# Nanobody contacts on UPF0248 protein PH1212.1

The nanobody covers a surface of UPF0248 protein PH1212.1 made of strands, their connecting loops and a short helical stretch. Hydrophobic side chains lie there alongside acidic, basic and neutral polar groups.

Target sequence: MRKGTVKEVLAKIKYDPRENENDYYLIIEHRGDYGNVKKIPVNLIELGHGYFFVGETQIPYHRILKVVRKDGRVIWESRKIRK

Starting nanobody: QLQLVESGGGLVQPGGSLRLSCAASGFTFSSASMAWVRQPHGKGLEYIATIFGHLRSTWYSDSVKGRFTISRDNAKNTLYLQMNSLKPEDTAMYYCARLVLSPNMELEIYKGQGTQVTVSS

Computed backbone of the complex, before any changes:
Amino acid sequence: MRKGTVKEVLAKIKYDPRENENDYYLIIEHRGDYGNVKKIPVNLIELGHGYFFVGETQIPYHRILKVVRKDGRVIWESRKIRK
Amino acid sequence: QLQLVESGGGLVQPGGSLRLSCAASGFTFSSASMAWVRQPHGKGLEYIATIFGHLRSTWYSDSVKGRFTISRDNAKNTLYLQMNSLKPEDTAMYYCARLVLSPNMELEIYKGQGTQVTVSS
């Protein structure tokens, strides 16, 4: 697991030349009828200051539950789901 | 009534260049995150370049990075892809796409009919 805020972890994934952002997904809290989480590829998001963007939608960083590699390894996890 | 109309494809020799255009209508283009996706023969869709709507930052796949440039002209509602140093592996149908997050948080793309790019000697 990587240390730091989720924004710091995502910035490394998107901007460190040793990383490939195509290898990662976000797991995001969704408050629909079924209570499901959603997967969003990291290469299809844009990082803002307090929010990230998917298409035209801004989503607060605290909605991110996990950052996961395509092979299934969890590299960052929200403290709110460890309890 | 979202419409995306691609143009500029054709036959080109290896090492050549092409510029694709996409005329967009039926949505607010200036705030949209837009992409080029391609479908090589016998394969699925591949995201190759994205220009994001908020900060206008760009992303490129490893297969095209350094050779292709995505750009937009919001005054003309037009998306572009400049393709340089073309290789036979770039042969594919190329689609202009709008990236949308659905109300149920599914990432969807809306694409046009495509324009064929063929790179062959």
């Amino acid at each position: 697991m990587r240390k730091g805020t989720v924004k710091e972890v995502l910035a490394k994934i998107k901007y460190d030349p040793r990383e490939n952002e195509n290898d990662y997904y976000l797991i995001i809290e969704h408050r629909g009828d079924y209570g499901n989480v959603k997967k969003i590829p990291v290469n299809l998001i844009e990082l803002g200051h307090g929010y990230f963007f998917v298409g035209e939608t801004q989503i607060p960083y605290h909605r991110i539950l996990k950052v996961v590699r395509k092979d299934g390894r969890v590299i960052w996890e929200s403290r709110k789901i460890r309890k | 009534q979202l419409q995306l109309v691609e143009s500029g494809g054709g036959l080109v020799q290896p090492g050549g260049s092409l510029r694709l255009s996409c005329a967009a209508s039926g949505f607010t283009f200036s705030s949209a995150s837009m992409a080029w996706v391609r479908q090589p023969h016998g394969k699925g869709l591949e995201y190759i370049a994205t220009i994001f709507g908020h900060l206008r930052s760009t992303w490129y796949s490893d297969s095209v990075k350094g050779r292709f440039t995505i750009s937009r002209d919001n005054a003309k509602n037009t998306l572009y892809l400049q393709m340089n140093s073309l290789k036979p592996e770039d042969t594919a149908m190329y689609y202009c796409a709008r990236l949308v997050l659905s109300p149920n948080m599914e990432l969807e793309i809306y694409k046009g009919q495509g324009t064929q790019v063929t790179v062959s000697s």

All structures and binding effects here are computed estimates that would need confirming by experiment. Numbering is sequential along each chain and follows no antibody scheme. Each variant is made from the current lead, the best design so far, and compared with it.

## The target's acidic loop and hydrophobic patch

If H54F and S57N are made together, binding is predicted to be poorer, so the starting design remains the lead. Binder H54 rests against target F53, and both original residues hydrogen-bond to target E46 through their backbones, with S57 also using its side chain. The variant cannot be placed reliably on the target, and either mutation could be responsible.

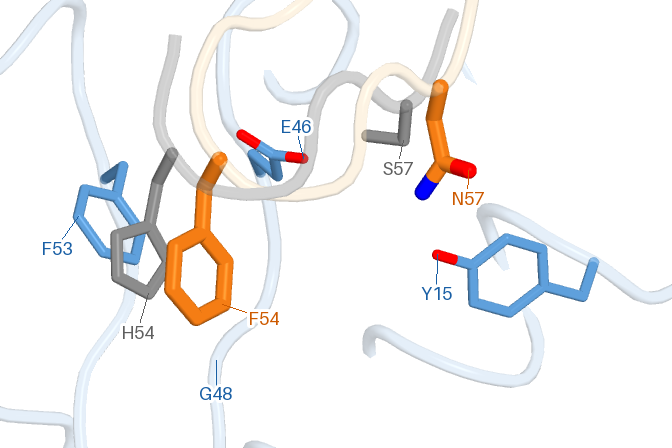
H54F and S57N near target Y15, E46, G48 and F53, with old side chains in gray, new ones in orange and target residues in blue. Dashes in these pictures mark polar contacts in a single prediction; a bond that most other predictions lack is treated as absent in the text.

Predicted binding after L55H is about unchanged, and the lead keeps leucine. Both residues lie against target E46 and make a backbone hydrogen bond to it. Histidine adds a side-chain bond to E46, but binder S57 loses its own, so the gain and loss may cancel.

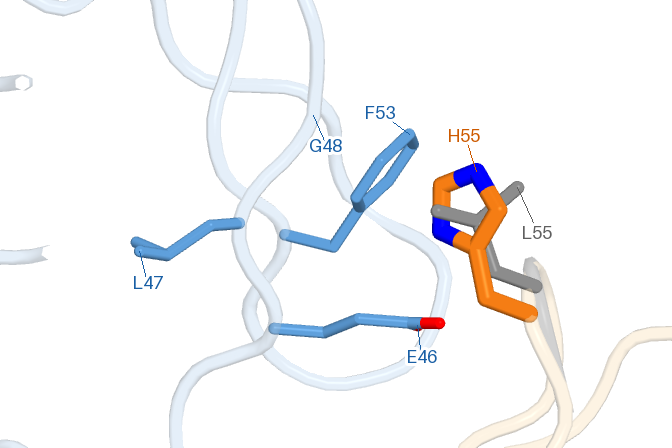
L55H beside target E46, L47, G48 and F53.

Relative to the current lead, L107G is expected to bind far worse and is dropped. Binder L107 sits against target L44, whereas the glycine variant has no dependable bound model. Removing the side chain probably uncovers hydrophobic surface and may also loosen the nanobody's CDR3 loop.

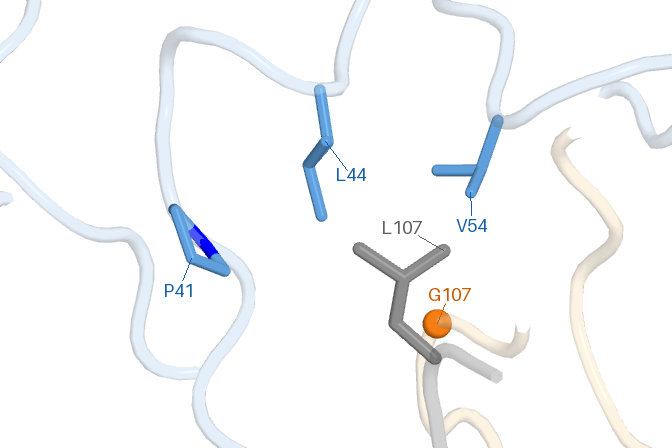
L107G with target P41, L44 and V54.

## The CDR1 and CDR3 flanks

If S33A is made, binding is expected to be comparable, and serine stays. Binder S33 touches target G55 and hydrogen-bonds to its backbone. Alanine keeps the contact without the bond, which suggests that a close fit matters more here than the hydroxyl.

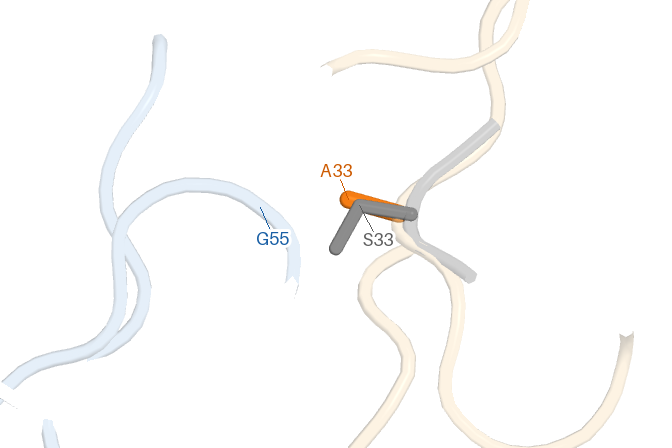
S33A next to target G55.

Computed binding after N104S is essentially unchanged, so the mutation is not kept. The backbone of binder N104 hydrogen-bonds to target K38, while serine only grazes target H30 and K38. That bond seems to contribute little.

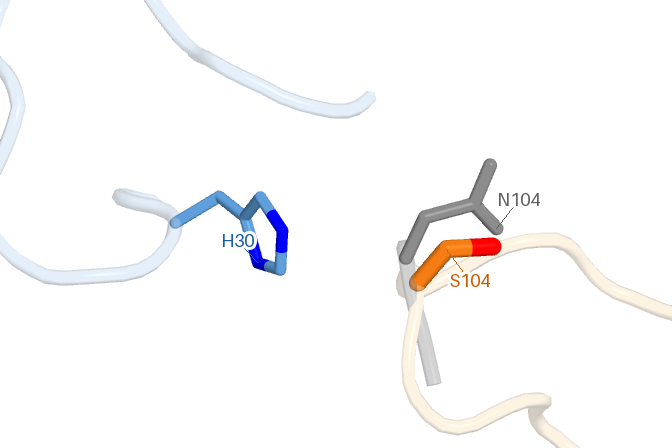
N104S near target H30.

## CDR2 and the adjoining strand

Relative to the current lead, S57Y is predicted to bind worse and is set aside. Binder S57 engages target E46 through both backbone and side chain, but with tyrosine the nanobody's placement becomes uncertain. The large ring may not fit where the chains approach so closely.

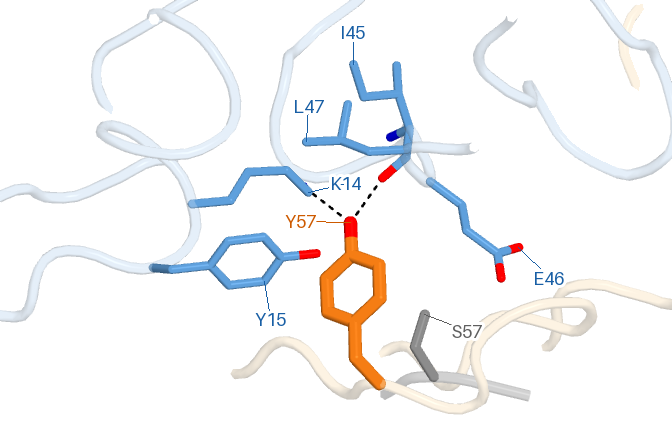
S57Y among target K14, Y15, I45, E46 and L47.

If H54Y and W59N are made together, binding is predicted to be better, and this variant becomes the current lead. Binder Y54 preserves histidine's backbone bond to target E46 and its contact with target F53, and now also leans on E46. Binder W59 lies across target E21, N22 and N43; asparagine still touches E21 and N43 and adds hydrogen bonds to E21 and N22.

Nearby, binder D62 and the backbone of binder Y60 gain hydrogen bonds to target N22. A small amide that both donates and accepts hydrogen bonds plausibly suits this polar corner better than a bulky indole, but the benefit cannot be assigned to either mutation alone.

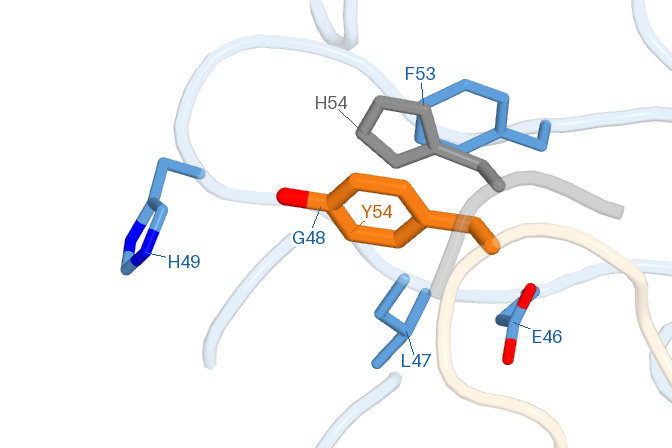
H54Y with target E46, L47, G48, H49 and F53.

Predicted binding after F52S is sharply reduced, and phenylalanine is retained. The ring of binder F52 spans target L44, I45 and E46, while the serine variant yields no trustworthy complex. A short polar side chain probably leaves much of that stretch uncovered.

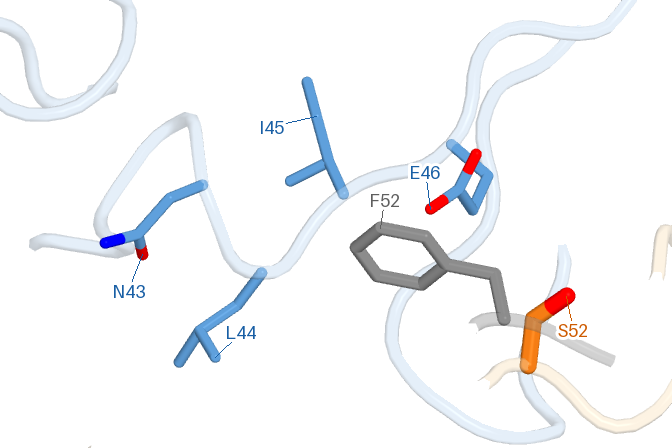
F52S opposite target N43, L44, I45 and E46.

Relative to the current lead, F52N with N59W is expected to bind far worse, and neither is carried forward. The pair removes the ring over target L44 to E46 and the amide that bonds to target E21 and N22, and no clear binding arrangement emerges. Given F52S, losing the ring is a likely cause, though the return to tryptophan may contribute.

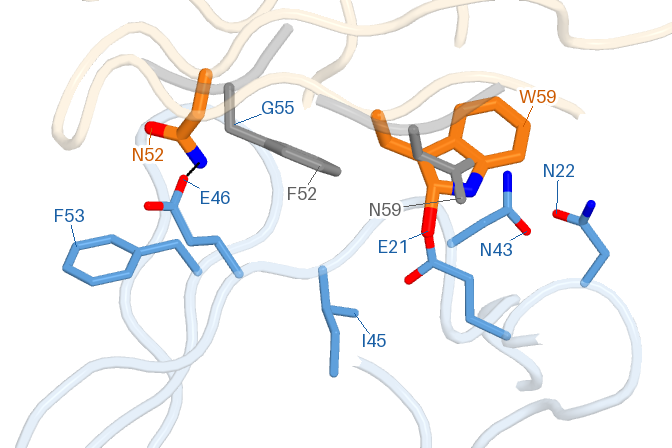
F52N and N59W with target E21, N22, N43, I45, E46, F53 and G55.

## Around the perimeter of the site

If N104Y and M105L are made together, binding is predicted to be much poorer, and the lead stands. Tyrosine only brushes target H30 and K38, as binder N104 does in this lead. Binder M105 contacts target H30, K38 and I59, and leucine trades I59 for target I28.

Other contacts disappear too: binder S33 no longer fits against target G55, binder S57 loses its side-chain bond to target E46, and binder L107 comes away from target L44. This suggests a shift across the interface, which could stem from either mutation.

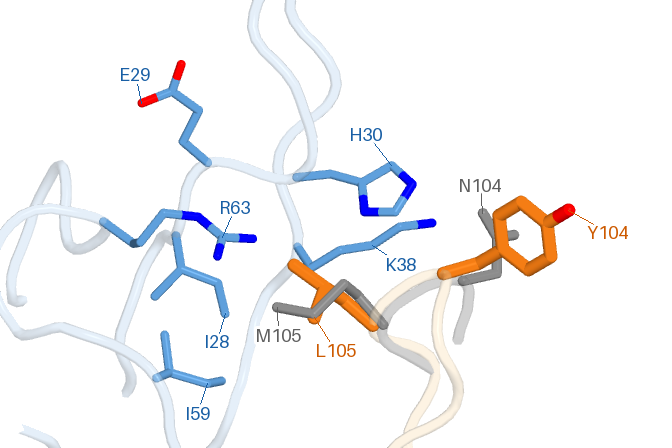
N104Y and M105L with target I28, E29, H30, K38, I59 and R63.

Modelled binding after S33F is greatly reduced, so serine remains. Binder S33 sits against the backbone of target G55 and bonds to it, whereas the phenylalanine variant cannot be positioned with confidence. Since alanine is tolerated, crowding is a likelier explanation than the missing hydroxyl.

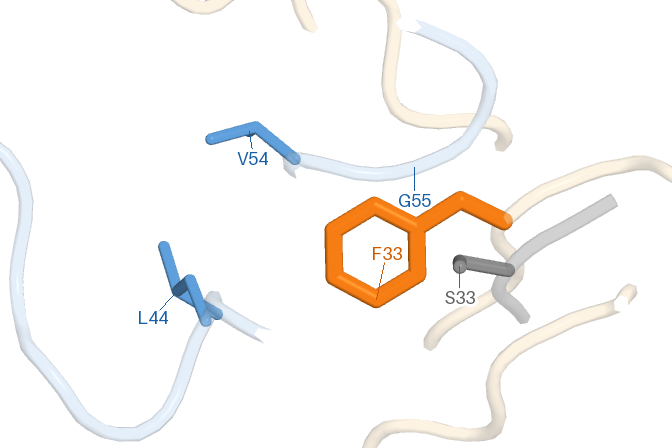
S33F near target L44, V54 and G55.

Relative to the current lead, N59E is predicted to bind far worse and is discarded. Binder N59 hydrogen-bonds to target E21 and N22, but the glutamate model is too uncertain to show contacts. A negative charge beside target E21 is probably repelled, and a carboxylate cannot donate hydrogen bonds as the amide does.

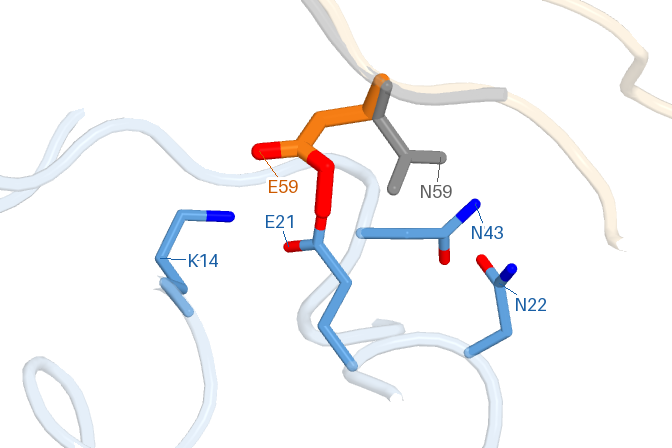
N59E among target K14, E21, N22 and N43.

If L55F is made, binding is expected to be poorer, and leucine again stays. Like binder L55, phenylalanine touches target E46 and bonds to it through the backbone. The contacts do not explain the decline.

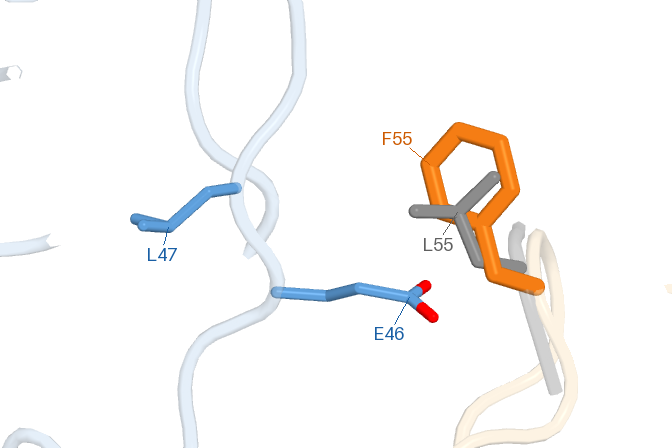
L55F beside target E46 and L47.

Predicted binding after N104Q is about the same, leaving the lead as it is. Asparagine and glutamine both just skim target H30 and K38, so the longer amide apparently reaches nothing useful.

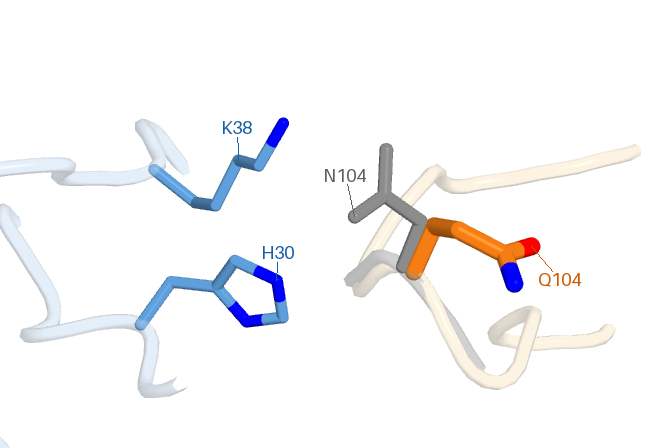
N104Q near target H30 and K38.

Relative to the current lead, L101R with M105D is expected to bind far worse and is not adopted. Binder L101 rests on target V54 and T57, and binder M105 on target H30, K38 and I59. The variant has no reliable bound arrangement. Burying charges against this largely nonpolar surface is probably costly, though the effects of the two mutations cannot be separated.

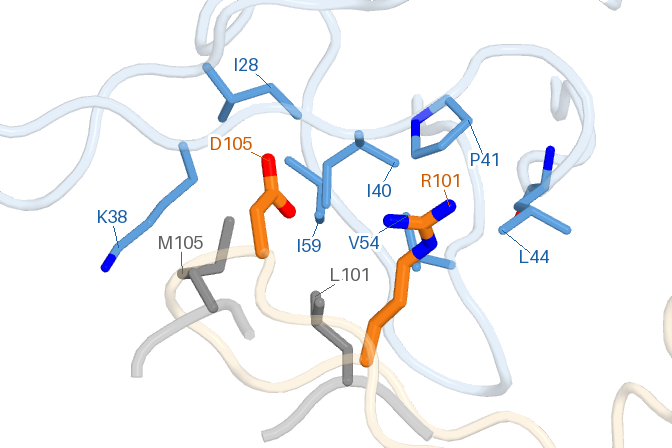
L101R and M105D laid onto the earlier design's pose, with target I28, K38, I40, P41, L44, V54 and I59.

## Loops facing target E46, L44 and E56

If R56G is made, binding is predicted to be better, and the variant becomes the current lead. With either residue, binder position 56 meets target E46 only through a backbone hydrogen bond, so the contacts do not account for the gain. Glycine may let the CDR2 turn adopt its shape with less strain.

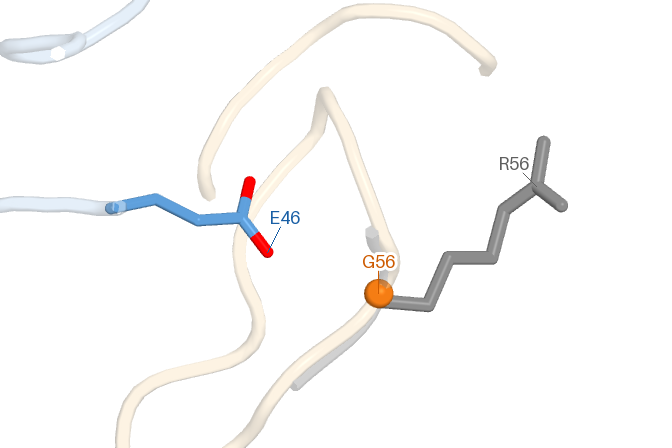
R56G next to target E46.

Computed binding after L107I is improved, and the mutation joins the lead. In the preceding lead, binder L107 makes only glancing contact with target P41, L44 and V54. Isoleucine settles against target I40, L44 and V54. The two side chains are the same size, so branching closer to the backbone seems to match this hydrophobic patch better.

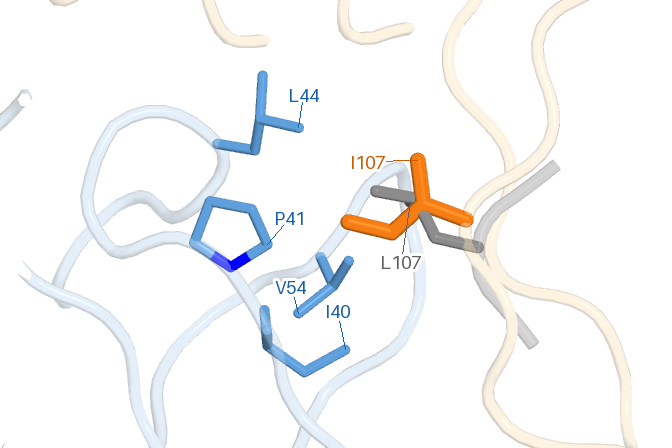
L107I with target I40, P41, L44 and V54.

Relative to the current lead, S31P with N104H is predicted to bind about the same, and neither is kept. Proline makes fuller contact with target E56 than binder S31 does. Histidine only grazes target H30 and K38, losing the backbone bond to K38 that binder N104 makes in this lead. The effects may offset each other, or both may be small.

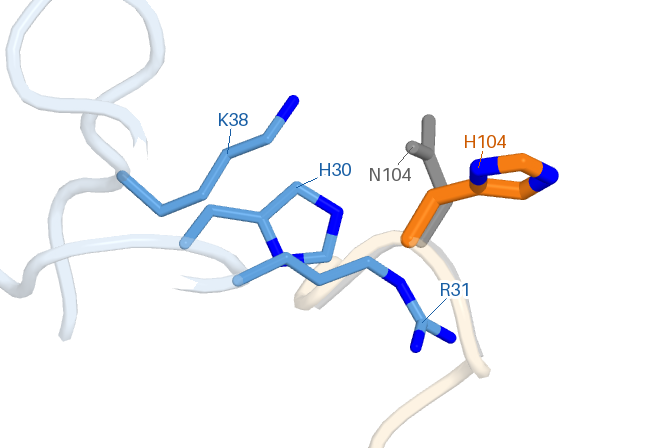
N104H near target H30, R31 and K38.

## The whole interface

The best design overall carries H54Y, R56G, W59N and L107I, and is predicted to bind far better than the starting nanobody.

Final nanobody: QLQLVESGGGLVQPGGSLRLSCAASGFTFSSASMAWVRQPHGKGLEYIATIFGYLGSTNYSDSVKGRFTISRDNAKNTLYLQMNSLKPEDTAMYYCARLVLSPNMEIEIYKGQGTQVTVSS

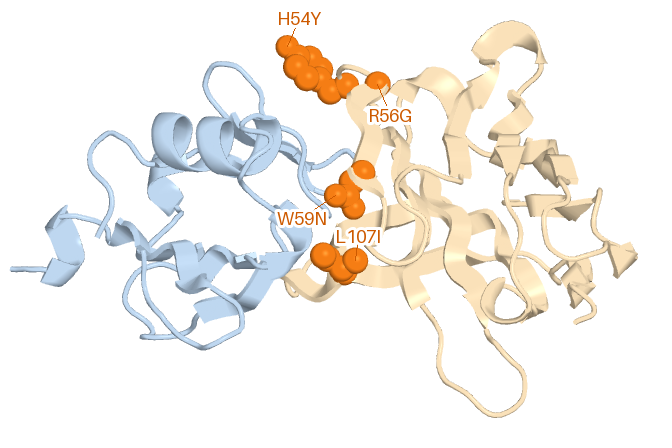
The final complex, with the target in pale blue, the binder in pale orange and side chains that differ from the start as orange spheres.

The predictions favor well-fitted hydrophobic cover for target L44 and its neighbors: an aromatic ring at binder position 52 and isoleucine at 107, with binder Y47 alongside. Binder L101 and M105 extend that cover toward target V54 and I59.

Along target E46, the favored design makes backbone hydrogen bonds from binder positions 54 to 57, using tyrosine, leucine, glycine and serine. At target E21 and N22 it has a neutral amide at binder position 59, a preference seen together with Y54. Salt bridges from binder R98 to target E56 and from binder E106 to target K38 complete the modelled interface, although no variant tests them.

The predictions argue against small replacements at binder positions 52 and 107, bulky rings at 33, 55 and 57, a negative charge at 59, and charges at 101 and 105 together. Binder position 33 is best kept small, as serine or alanine. Position 104 accepts several polar side chains with little predicted change, but tyrosine there combined with leucine at 105 is strongly disfavored.